The antibody Fv covers a surface of an archaeal DUF424 domain-containing protein formed mainly by strands, with adjoining helices and loops, where hydrophobic side chains lie among charged ones. All structures are models, and computation, not experiment, decides whether a mutation strengthens binding, weakens it or leaves it unchanged.

Target sequence: MIAKIHEIDYRTILAVCDKEHLGKEFEEGEIFFKVSERFYKGKEVTKKELEELLQQADSINLFGNKCVEVALNQKLISEKNIILIKGIKHAQIYRV

Starting Fv: VH: EVQLVESGGGLIQPGGSLRLSCSASEFDLSWYALTWVRQAPGKGLEWVSIISDDGYTKYADSVKGRFSISRDDSRNTLYLQMNSLRAEDTAVYYCARSPFPFGIIISRGEFDIWGQGTMVTVSS VL: QSALTQPPSASGSPGQSVTISCTGTRSDNDDGYDVSWYQQHPGKAPKLIISEDSKRPSGVPARFSGSKSGNRASLTVSGLQTEDEADYYCSSNGPLPKPGVFGTGTKVTVL

Backbone model:
């Protein structure tokens, strides 16, 4: 799994994707989605490292079945926070 | 202060063209999806177009083929090129920012920052 | 496709509560998409007052509350004040990358 911490407009955002998705584009119906390296390319992390990072961020953004399941298992997101893009889970929680 | 400021509105004849600009200050435009919303006099809000941080665009059916949204992140500016203008395009045009910065949210239609609007009048 | 239908007007006296409905004609409100609410004073830009069905952005008074059930969302303004006199719009966040749909608008009058 790949994780990157951003400091954008005084917010800490944790961007995570499953490694196989990095840099790829997905198109489904009217949806177009790019797993942007600018946003997602960071450090390779283990499940345990990701669990620790998830506790520290103001906002989280996850793309991939593996990384979304980690956040689900920690109860940081629920099924209502998850959408599917070409069968791949995407979840977002942003502090407003 | 974080703000958006529109410019380029005015009076134009049917069939004419205008280019609207929206300048951002105190935040980096390059992280956000950006939207044009218009409001005809005495009417409600109408979505016009969106551009993602990656440059992906969508348009309302009423403006497809006539309007073109673009961004220049180096100038922190959003544009709307309006061609073949019609009387029904008469409105105040607002630019708006999504409250969810990042390259993958191109369809969350929540808008936390709005410009003051610029008036476009299409009249003979 | 779809309009979000709101009552054209609502009114209340200072200190009372006003509730505005926002109803979809399709499953836009009930497909897991969020509803947001905007306040617009005359001659001013809209302002986001409710996000994600019920969340208040920083600086929005607690007297503003939102809820959603099925294809119907509601905005309640409790403890009505004269500055709450404005137009109110709901918006549904459609599927990615589809932009949101705005409601027909409600004019709130403080008597």
């Amino acid at each position: 799994m790949i994780a990157k911490i951003h400091e954008i407009d005084y917010r800490t955002i944790l961007a995570v994707c499953d490694k196989e998705h990095l840099g790829k584009e997905f198109e489904e119906g009217e949806i177009f989605f790019k797993v942007s390296e600018r946003f997602y390319k960071g450090k390779e992390v283990t499940k345990k490292e990701l669990e620790e990072l998830l506790q520290q961020a103001d906002s989280i953004n996850l793309f991939g079945n593996k990384c979304v399941e980690v956040a689900l298992n920690q109860k940081l997101i629920s099924e209502k926070n998850i959408i599917l893009i070409k069968g791949i889970k995407h979840a977002q929680i942003y502090r407003v | 202060e974080v703000q958006l400021v529109e410019s380029g509105g005015g009076l134009i004849q049917p069939g004419g063209s205008l280019r609207l600009s929206c300048s951002a200050s105190e935040f980096d435009l390059s992280w956000y999806a950006l939207t044009w919303v218009r409001q005809a006099p005495g009417k409600g809000l109408e979505w016009v177009s969106i551009i993602s941080d990656d440059g992906y665009t969508k348009y309302a059916d009423s403006v497809k083929g006539r309007f073109s949204i673009s961004r220049d992140d180096s100038r922190n500016t959003l544009y709307l090129q309006m061609n073949s203008l019609r009387a029904e395009d008469t409105a105040v045009y607002y630019c708006a920012r999504s409250p969810f910065p990042f390259g993958i949210i191109i369809s969350r239609g929540e808008f936390d920052i709005w410009g003051q609007g610029t008036m476009v009048t299409v009249s003979s | 496709q779809s309009a979000l239908t709101q009552p054209p007007s609502a009114s209340g006296s200072p200190g009372q509560s006003v509730t505005i409905s926002c109803t979809g004609t399709r499953s836009d409100n009930d497909d897991g998409y969020d509803v947001s609410w905007y306040q617009q004073h005359p001659g001013k830009a809209p302002k986001l007052i409710i996000s994600e069905d019920s969340k208040r952005p920083s600086g929005v008074p607690a007297r503003f509350s939102g809820s959603k059930s099925g294809n119907r969302a509601s905005l309640t303004v409790s403890g009505l004040q004269t500055e709450d006199e404005a137009d109110y719009y709901c918006s549904s966040n459609g599927p990615l990358p589809k932009p949101g749909v705005f409601g027909t608008g409600t004019k709130v009058t403080v008597l």

Numbering is sequential along each chain. Antibody residues are labelled heavy or light, and unlabelled residues belong to the target. Each candidate is built on, and compared with, the incumbent, the best design so far.

The first candidate combines heavy p.Lys58Arg in CDR-H2 and heavy p.Ile106Tyr in CDR-H3, replacing residues that graze Glu30 and Phe32, respectively. The pair is predicted to be neutral and is not kept. The arginine hydrogen-bonds to the Glu30 backbone, while the tyrosine finds no stable partner.

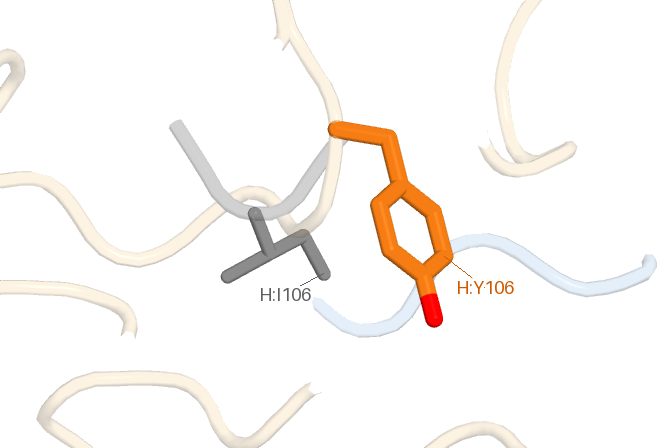
Heavy p.Ile106Tyr is overlaid on the new pose, with the old side chain gray and the new one orange; target residues, blue in these close-ups, are too distant to be drawn. Each close-up shows one of several predicted models, with close polar atoms joined by dashes; some don't hold up in repeat predictions, and the text doesn't count them.

Heavy p.Ile105Ser alters a residue without stable target contact, and light p.Pro97Tyr a CDR-L3 proline resting on Glu30 and Ile31. Predicted binding is essentially unchanged, so the incumbent stays. The serine brushes Gln92, and the tyrosine retains only Ile31.

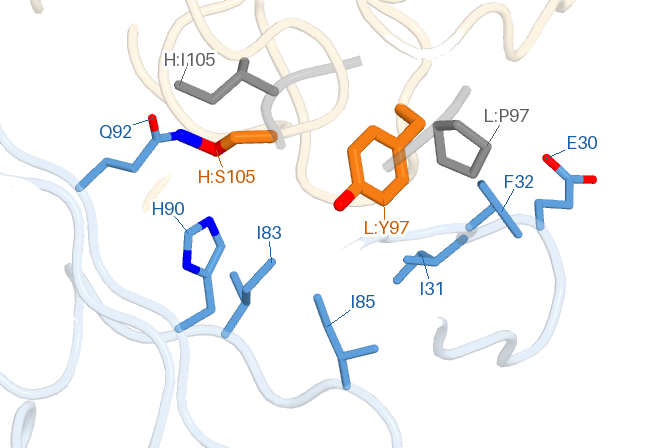
Light p.Pro97Tyr and heavy p.Ile105Ser are shown with Glu30, Ile31, Ile83 and Gln92.

The same two residues next become histidines, through heavy p.Ile105His and light p.Pro97His. This too is predicted to be neutral. Heavy His105 stays off the target and light His97 lies against Ile31, suggesting that different rings can serve there.

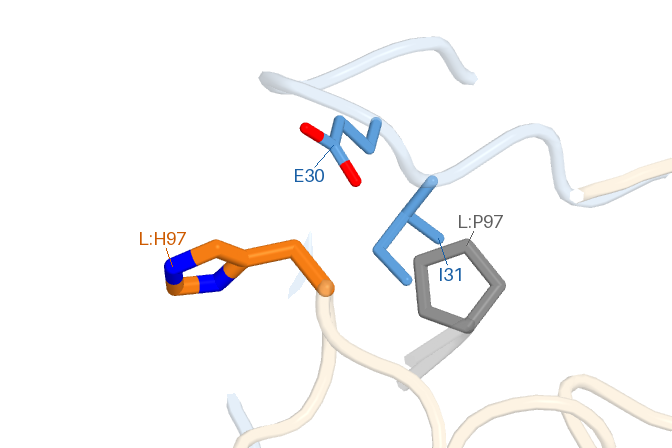
Light p.Pro97His is overlaid on the new pose beside Glu30 and Ile31.

Heavy p.Phe27Tyr adds a hydroxyl to a CDR-H1 ring that skims Asp9, and heavy p.Tyr56Phe removes one from a CDR-H2 ring lying on Phe32. The candidate is an equivalent predicted binder and is set aside. Heavy Tyr27 packs against Asp9, and heavy Phe56 preserves the aromatic contact, for which the hydroxyl seems unnecessary.

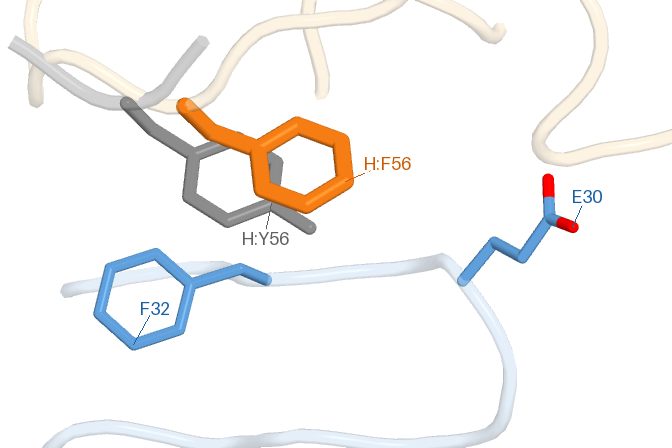
Heavy p.Tyr56Phe is shown with Glu30 and Phe32.

Light p.Leu96Ser replaces a leucine contacting Ile31 and Ile83, while light p.Pro97Tyr again replaces the proline on Glu30 and Ile31. The predicted effect is neutral. The tyrosine holds Ile31 and the serine only grazes Glu30, so the leucine's hydrophobic contacts appear dispensable.

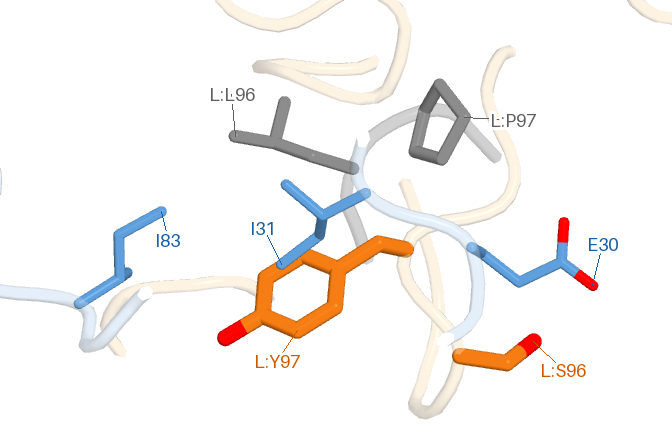
Light p.Pro97Tyr and p.Leu96Ser are overlaid on the new pose with Glu30, Ile31 and Ile83.

Heavy p.Tyr32Gln changes a CDR-H1 residue hydrogen-bonded to Asp9, and light p.Lys98Arg one that marginally contacts Glu30. The combination is predicted to be strongly deleterious and is rejected. Glutamine keeps the hydrogen bond, but the arginine has no stable contact, the pose shifts, and heavy Pro101 leaves Ile8 and Arg11. The tyrosine ring may help position the loops, although neither mutation is tested alone.

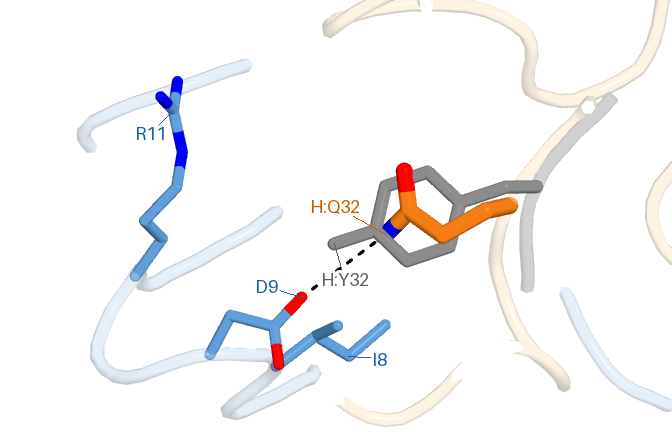
Heavy p.Tyr32Gln is shown with Ile8, Asp9 and Arg11.

Heavy p.Phe102Gly removes a CDR-H3 ring from Phe39, and light p.Leu96Pro replaces the leucine on Ile31 and Ile83. The result is a better predicted binder and becomes the incumbent. The glycine lightly touches Phe39 and Asn61, the proline has no stable contact, and in a shifted pose heavy Trp31 reaches Phe39. Less bulk may let the loops settle differently, but the contacts alone do not explain the gain.

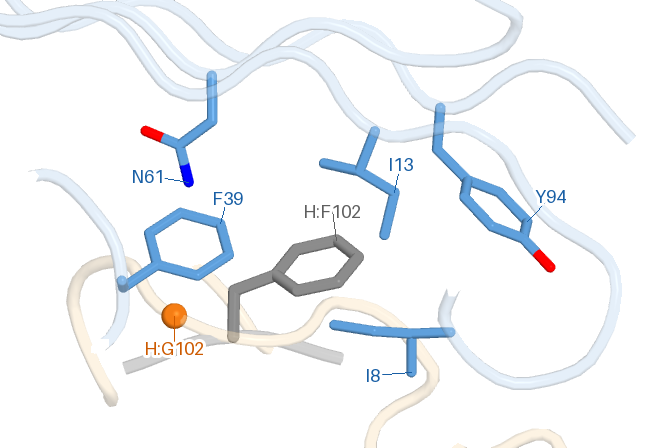
Heavy p.Phe102Gly is shown with Ile8, Ile13, Phe39 and Asn61.

Heavy p.Ile106Tyr is now tried where the isoleucine contacts Glu30 and Ile31, together with light p.Asp34Phe at a CDR-L1 residue lacking stable contact. The pair is predicted to be beneficial, and both are carried forward. The tyrosine spans Ile31, Ile83 and Ile85, and the phenylalanine lies against Lys80. The shifted pose plausibly brings this hydrophobic patch within the tyrosine's reach, though the gain cannot be apportioned.

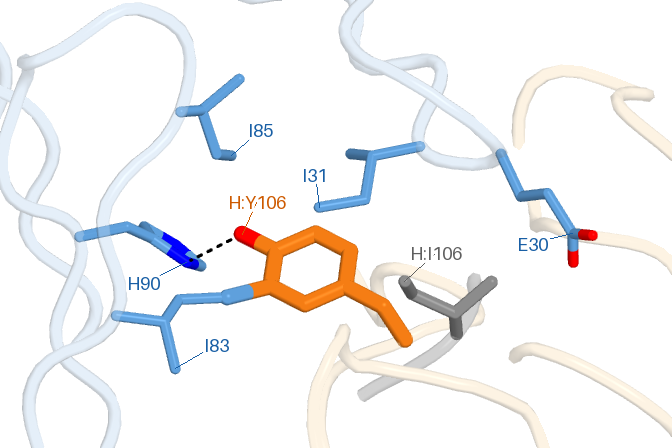
Heavy p.Ile106Tyr is shown with Ile31, Ile83, Ile85 and His90.

Heavy p.Pro101Trp enlarges a residue seated on Ile8 and Ile13, and light p.Phe34Asp restores aspartate in place of the ring on Lys80. This candidate is a much poorer predicted binder. Tryptophan additionally reaches Arg11, Phe39 and Tyr94, and its backbone bonds to Asn61, but heavy Pro99 loses its backbone hydrogen bond to Arg11 and the aspartate scarcely meets Lys80. A bulky replacement for the rigid proline may distort CDR-H3, with the reversion possibly contributing.

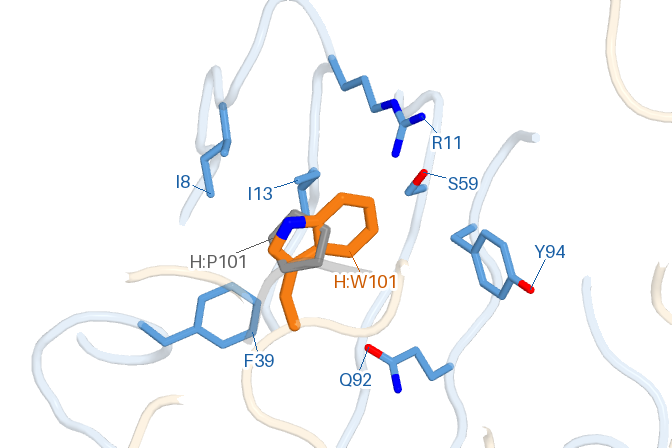
Heavy p.Pro101Trp is shown with Ile8, Arg11, Ile13, Phe39 and Tyr94.

Heavy p.Tyr32Glu replaces the ring that packs against and hydrogen-bonds to Asp9, while heavy p.Tyr106Ala truncates the one covering Ile31, Ile83 and Ile85. Together they are predicted to be deleterious. Glutamate forms a salt bridge with Arg11 but sits near the like-charged Asp9, which loses its salt bridge to heavy Arg97. Alanine merely grazes Ile31. Repulsion and lost packing could both be responsible.

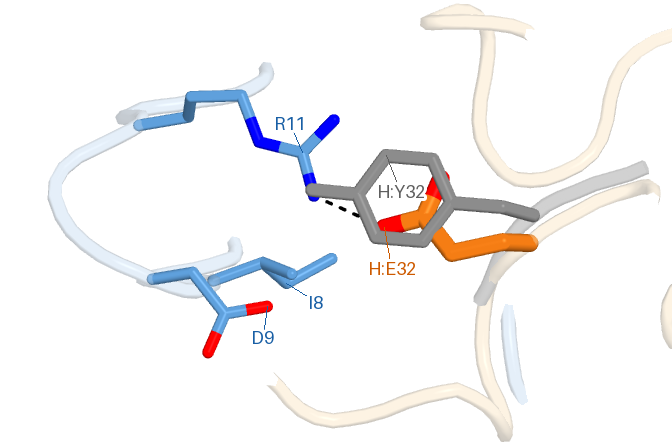
Heavy p.Tyr32Glu is shown with Ile8, Asp9 and Arg11.

Heavy p.Ile104Val shortens a side chain on Phe33 and His90, and heavy p.Tyr106Leu replaces the tyrosine on the isoleucine patch. Predicted binding holds level, and the incumbent remains. Valine keeps both contacts and adds Ile85, perhaps compensating for a leucine that only brushes Glu30.

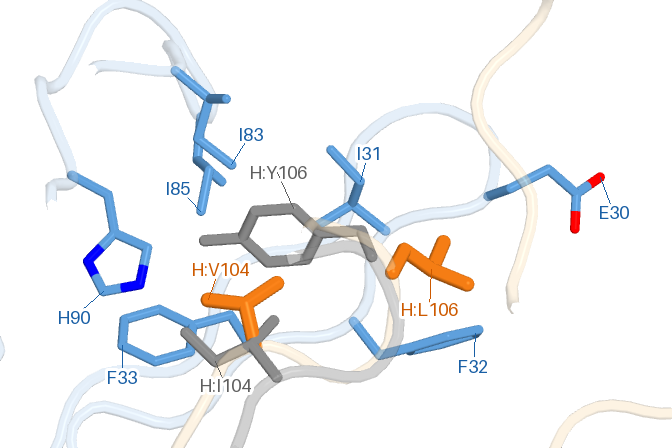
Heavy p.Ile104Val and p.Tyr106Leu are shown with Glu30, Phe33, Ile85 and His90.

Heavy p.Glu110Val removes a CDR-H3 hydrogen bond to Tyr94, and light p.Phe34Thr removes the ring from Lys80. The outcome is predicted to be neutral. Neither new residue engages the target stably, but heavy Pro101 gains packing on Tyr94 and backbone hydrogen bonds to Asn61 and Tyr94, which may offset the losses.

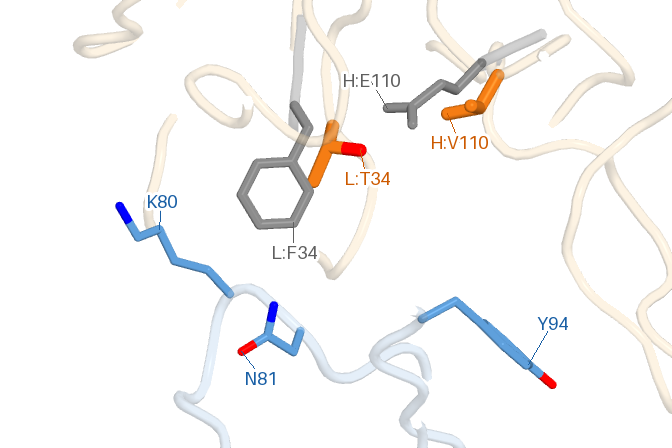
Light p.Phe34Thr and heavy p.Glu110Val are shown with Lys80, Asn81 and Tyr94.

Heavy p.Tyr56Arg replaces a residue that lies on Phe32 and hydrogen-bonds to Glu25, and heavy p.Glu110Met replaces the partner of Tyr94. A poorer predicted binder results. Arginine forms a salt bridge with Glu25 and still contacts Phe32, while methionine makes no stable contact. Since the previous candidate tolerates losing heavy Glu110, the missing ring at heavy 56 is a plausible but unproven cause.

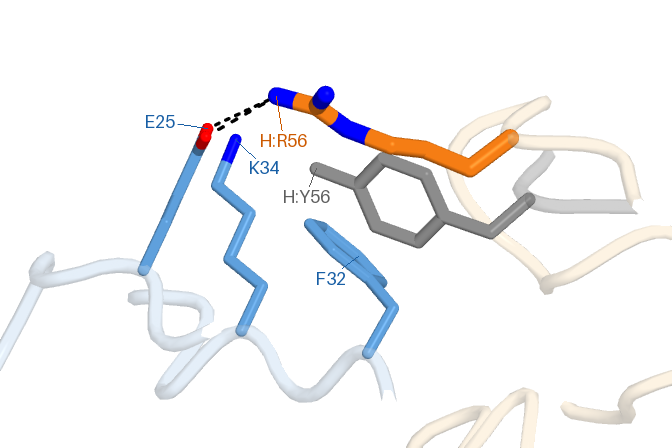
Heavy p.Tyr56Arg is shown with Glu25, Phe32 and Lys34.

Heavy p.Pro99Leu changes a CDR-H3 residue that contacts Tyr94 and bonds through its backbone to Arg11. Heavy p.Phe100Leu changes its neighbor, which rests on Asn61, Gln92, Ile93 and Tyr94. The pair is predicted to be beneficial and joins the incumbent. Heavy Leu99 preserves both interactions, and heavy Leu100 retains Gln92 and Tyr94. New hydrogen bonds link the heavy Pro101 backbone to Gln92 and light Lys55 to the Tyr94 backbone, suggesting a closer fit against this strand.

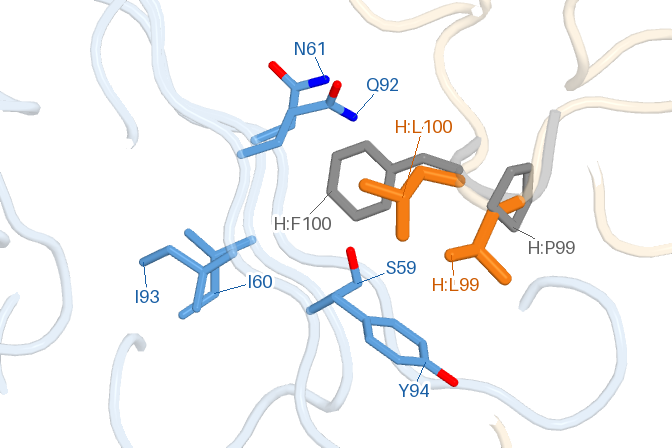
Heavy p.Phe100Leu and p.Pro99Leu are shown with Asn61, Gln92, Ile93 and Tyr94.

Heavy p.Tyr106Leu replaces the tyrosine, which now also hydrogen-bonds to His90 beside the isoleucine patch, and light p.Ser58Ile alters a CDR-L2 residue without stable contact. The candidate is predicted to be neutral and is not adopted. Neither new side chain engages the target stably, but heavy Ile105 now meets Phe33 and Ile85, apparently covering part of the vacated surface.

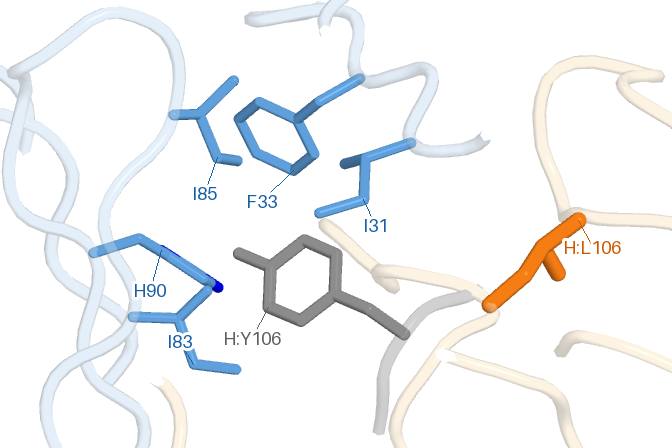
Heavy p.Tyr106Leu is shown with Ile31, Phe33, Ile83, Ile85 and His90.

The best design overall carries heavy p.Pro99Leu, p.Phe100Leu, p.Phe102Gly and p.Ile106Tyr, with light p.Asp34Phe and p.Leu96Pro. It is a far better predicted binder than the starting Fv, and its interface is modelled with confidence.

Final Fv: VH: EVQLVESGGGLIQPGGSLRLSCSASEFDLSWYALTWVRQAPGKGLEWVSIISDDGYTKYADSVKGRFSISRDDSRNTLYLQMNSLRAEDTAVYYCARSLLPGGIIYSRGEFDIWGQGTMVTVSS VL: QSALTQPPSASGSPGQSVTISCTGTRSDNDDGYFVSWYQQHPGKAPKLIISEDSKRPSGVPARFSGSKSGNRASLTVSGLQTEDEADYYCSSNGPPPKPGVFGTGTKVTVL

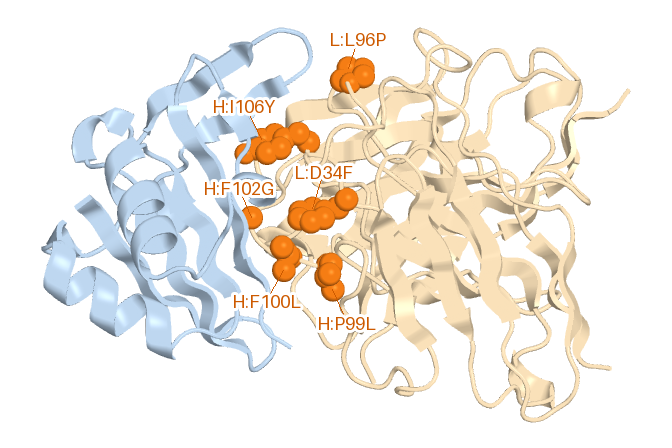
The final complex shows the target in pale blue, the binder in pale orange and the mutated side chains as orange spheres.

For this target, the predictions favor a largely hydrophobic CDR-H3: leucines at heavy 99 and 100 against Tyr94, proline at heavy 101 on Ile8 and Ile13, glycine at heavy 102, and isoleucine or valine at heavy 104 on Phe33 and His90. Heavy Tyr106 covers Ile31, Ile83 and Ile85, although leucine is tolerated when neighbors take up some packing. Aromatic residues complete the interface, with heavy Trp31 on Ile8, Arg38 and Phe39, heavy Tyr32 beside Asp9 and Arg11, and a ring at heavy 56 on Phe32. Light Phe34 on Lys80 appears more replaceable. Subject to the caveat that mutations are tested in pairs, the predictions argue against glutamine or glutamate at heavy 32, tryptophan at heavy 101 and arginine at heavy 56, even where these offer extra contacts or a salt bridge.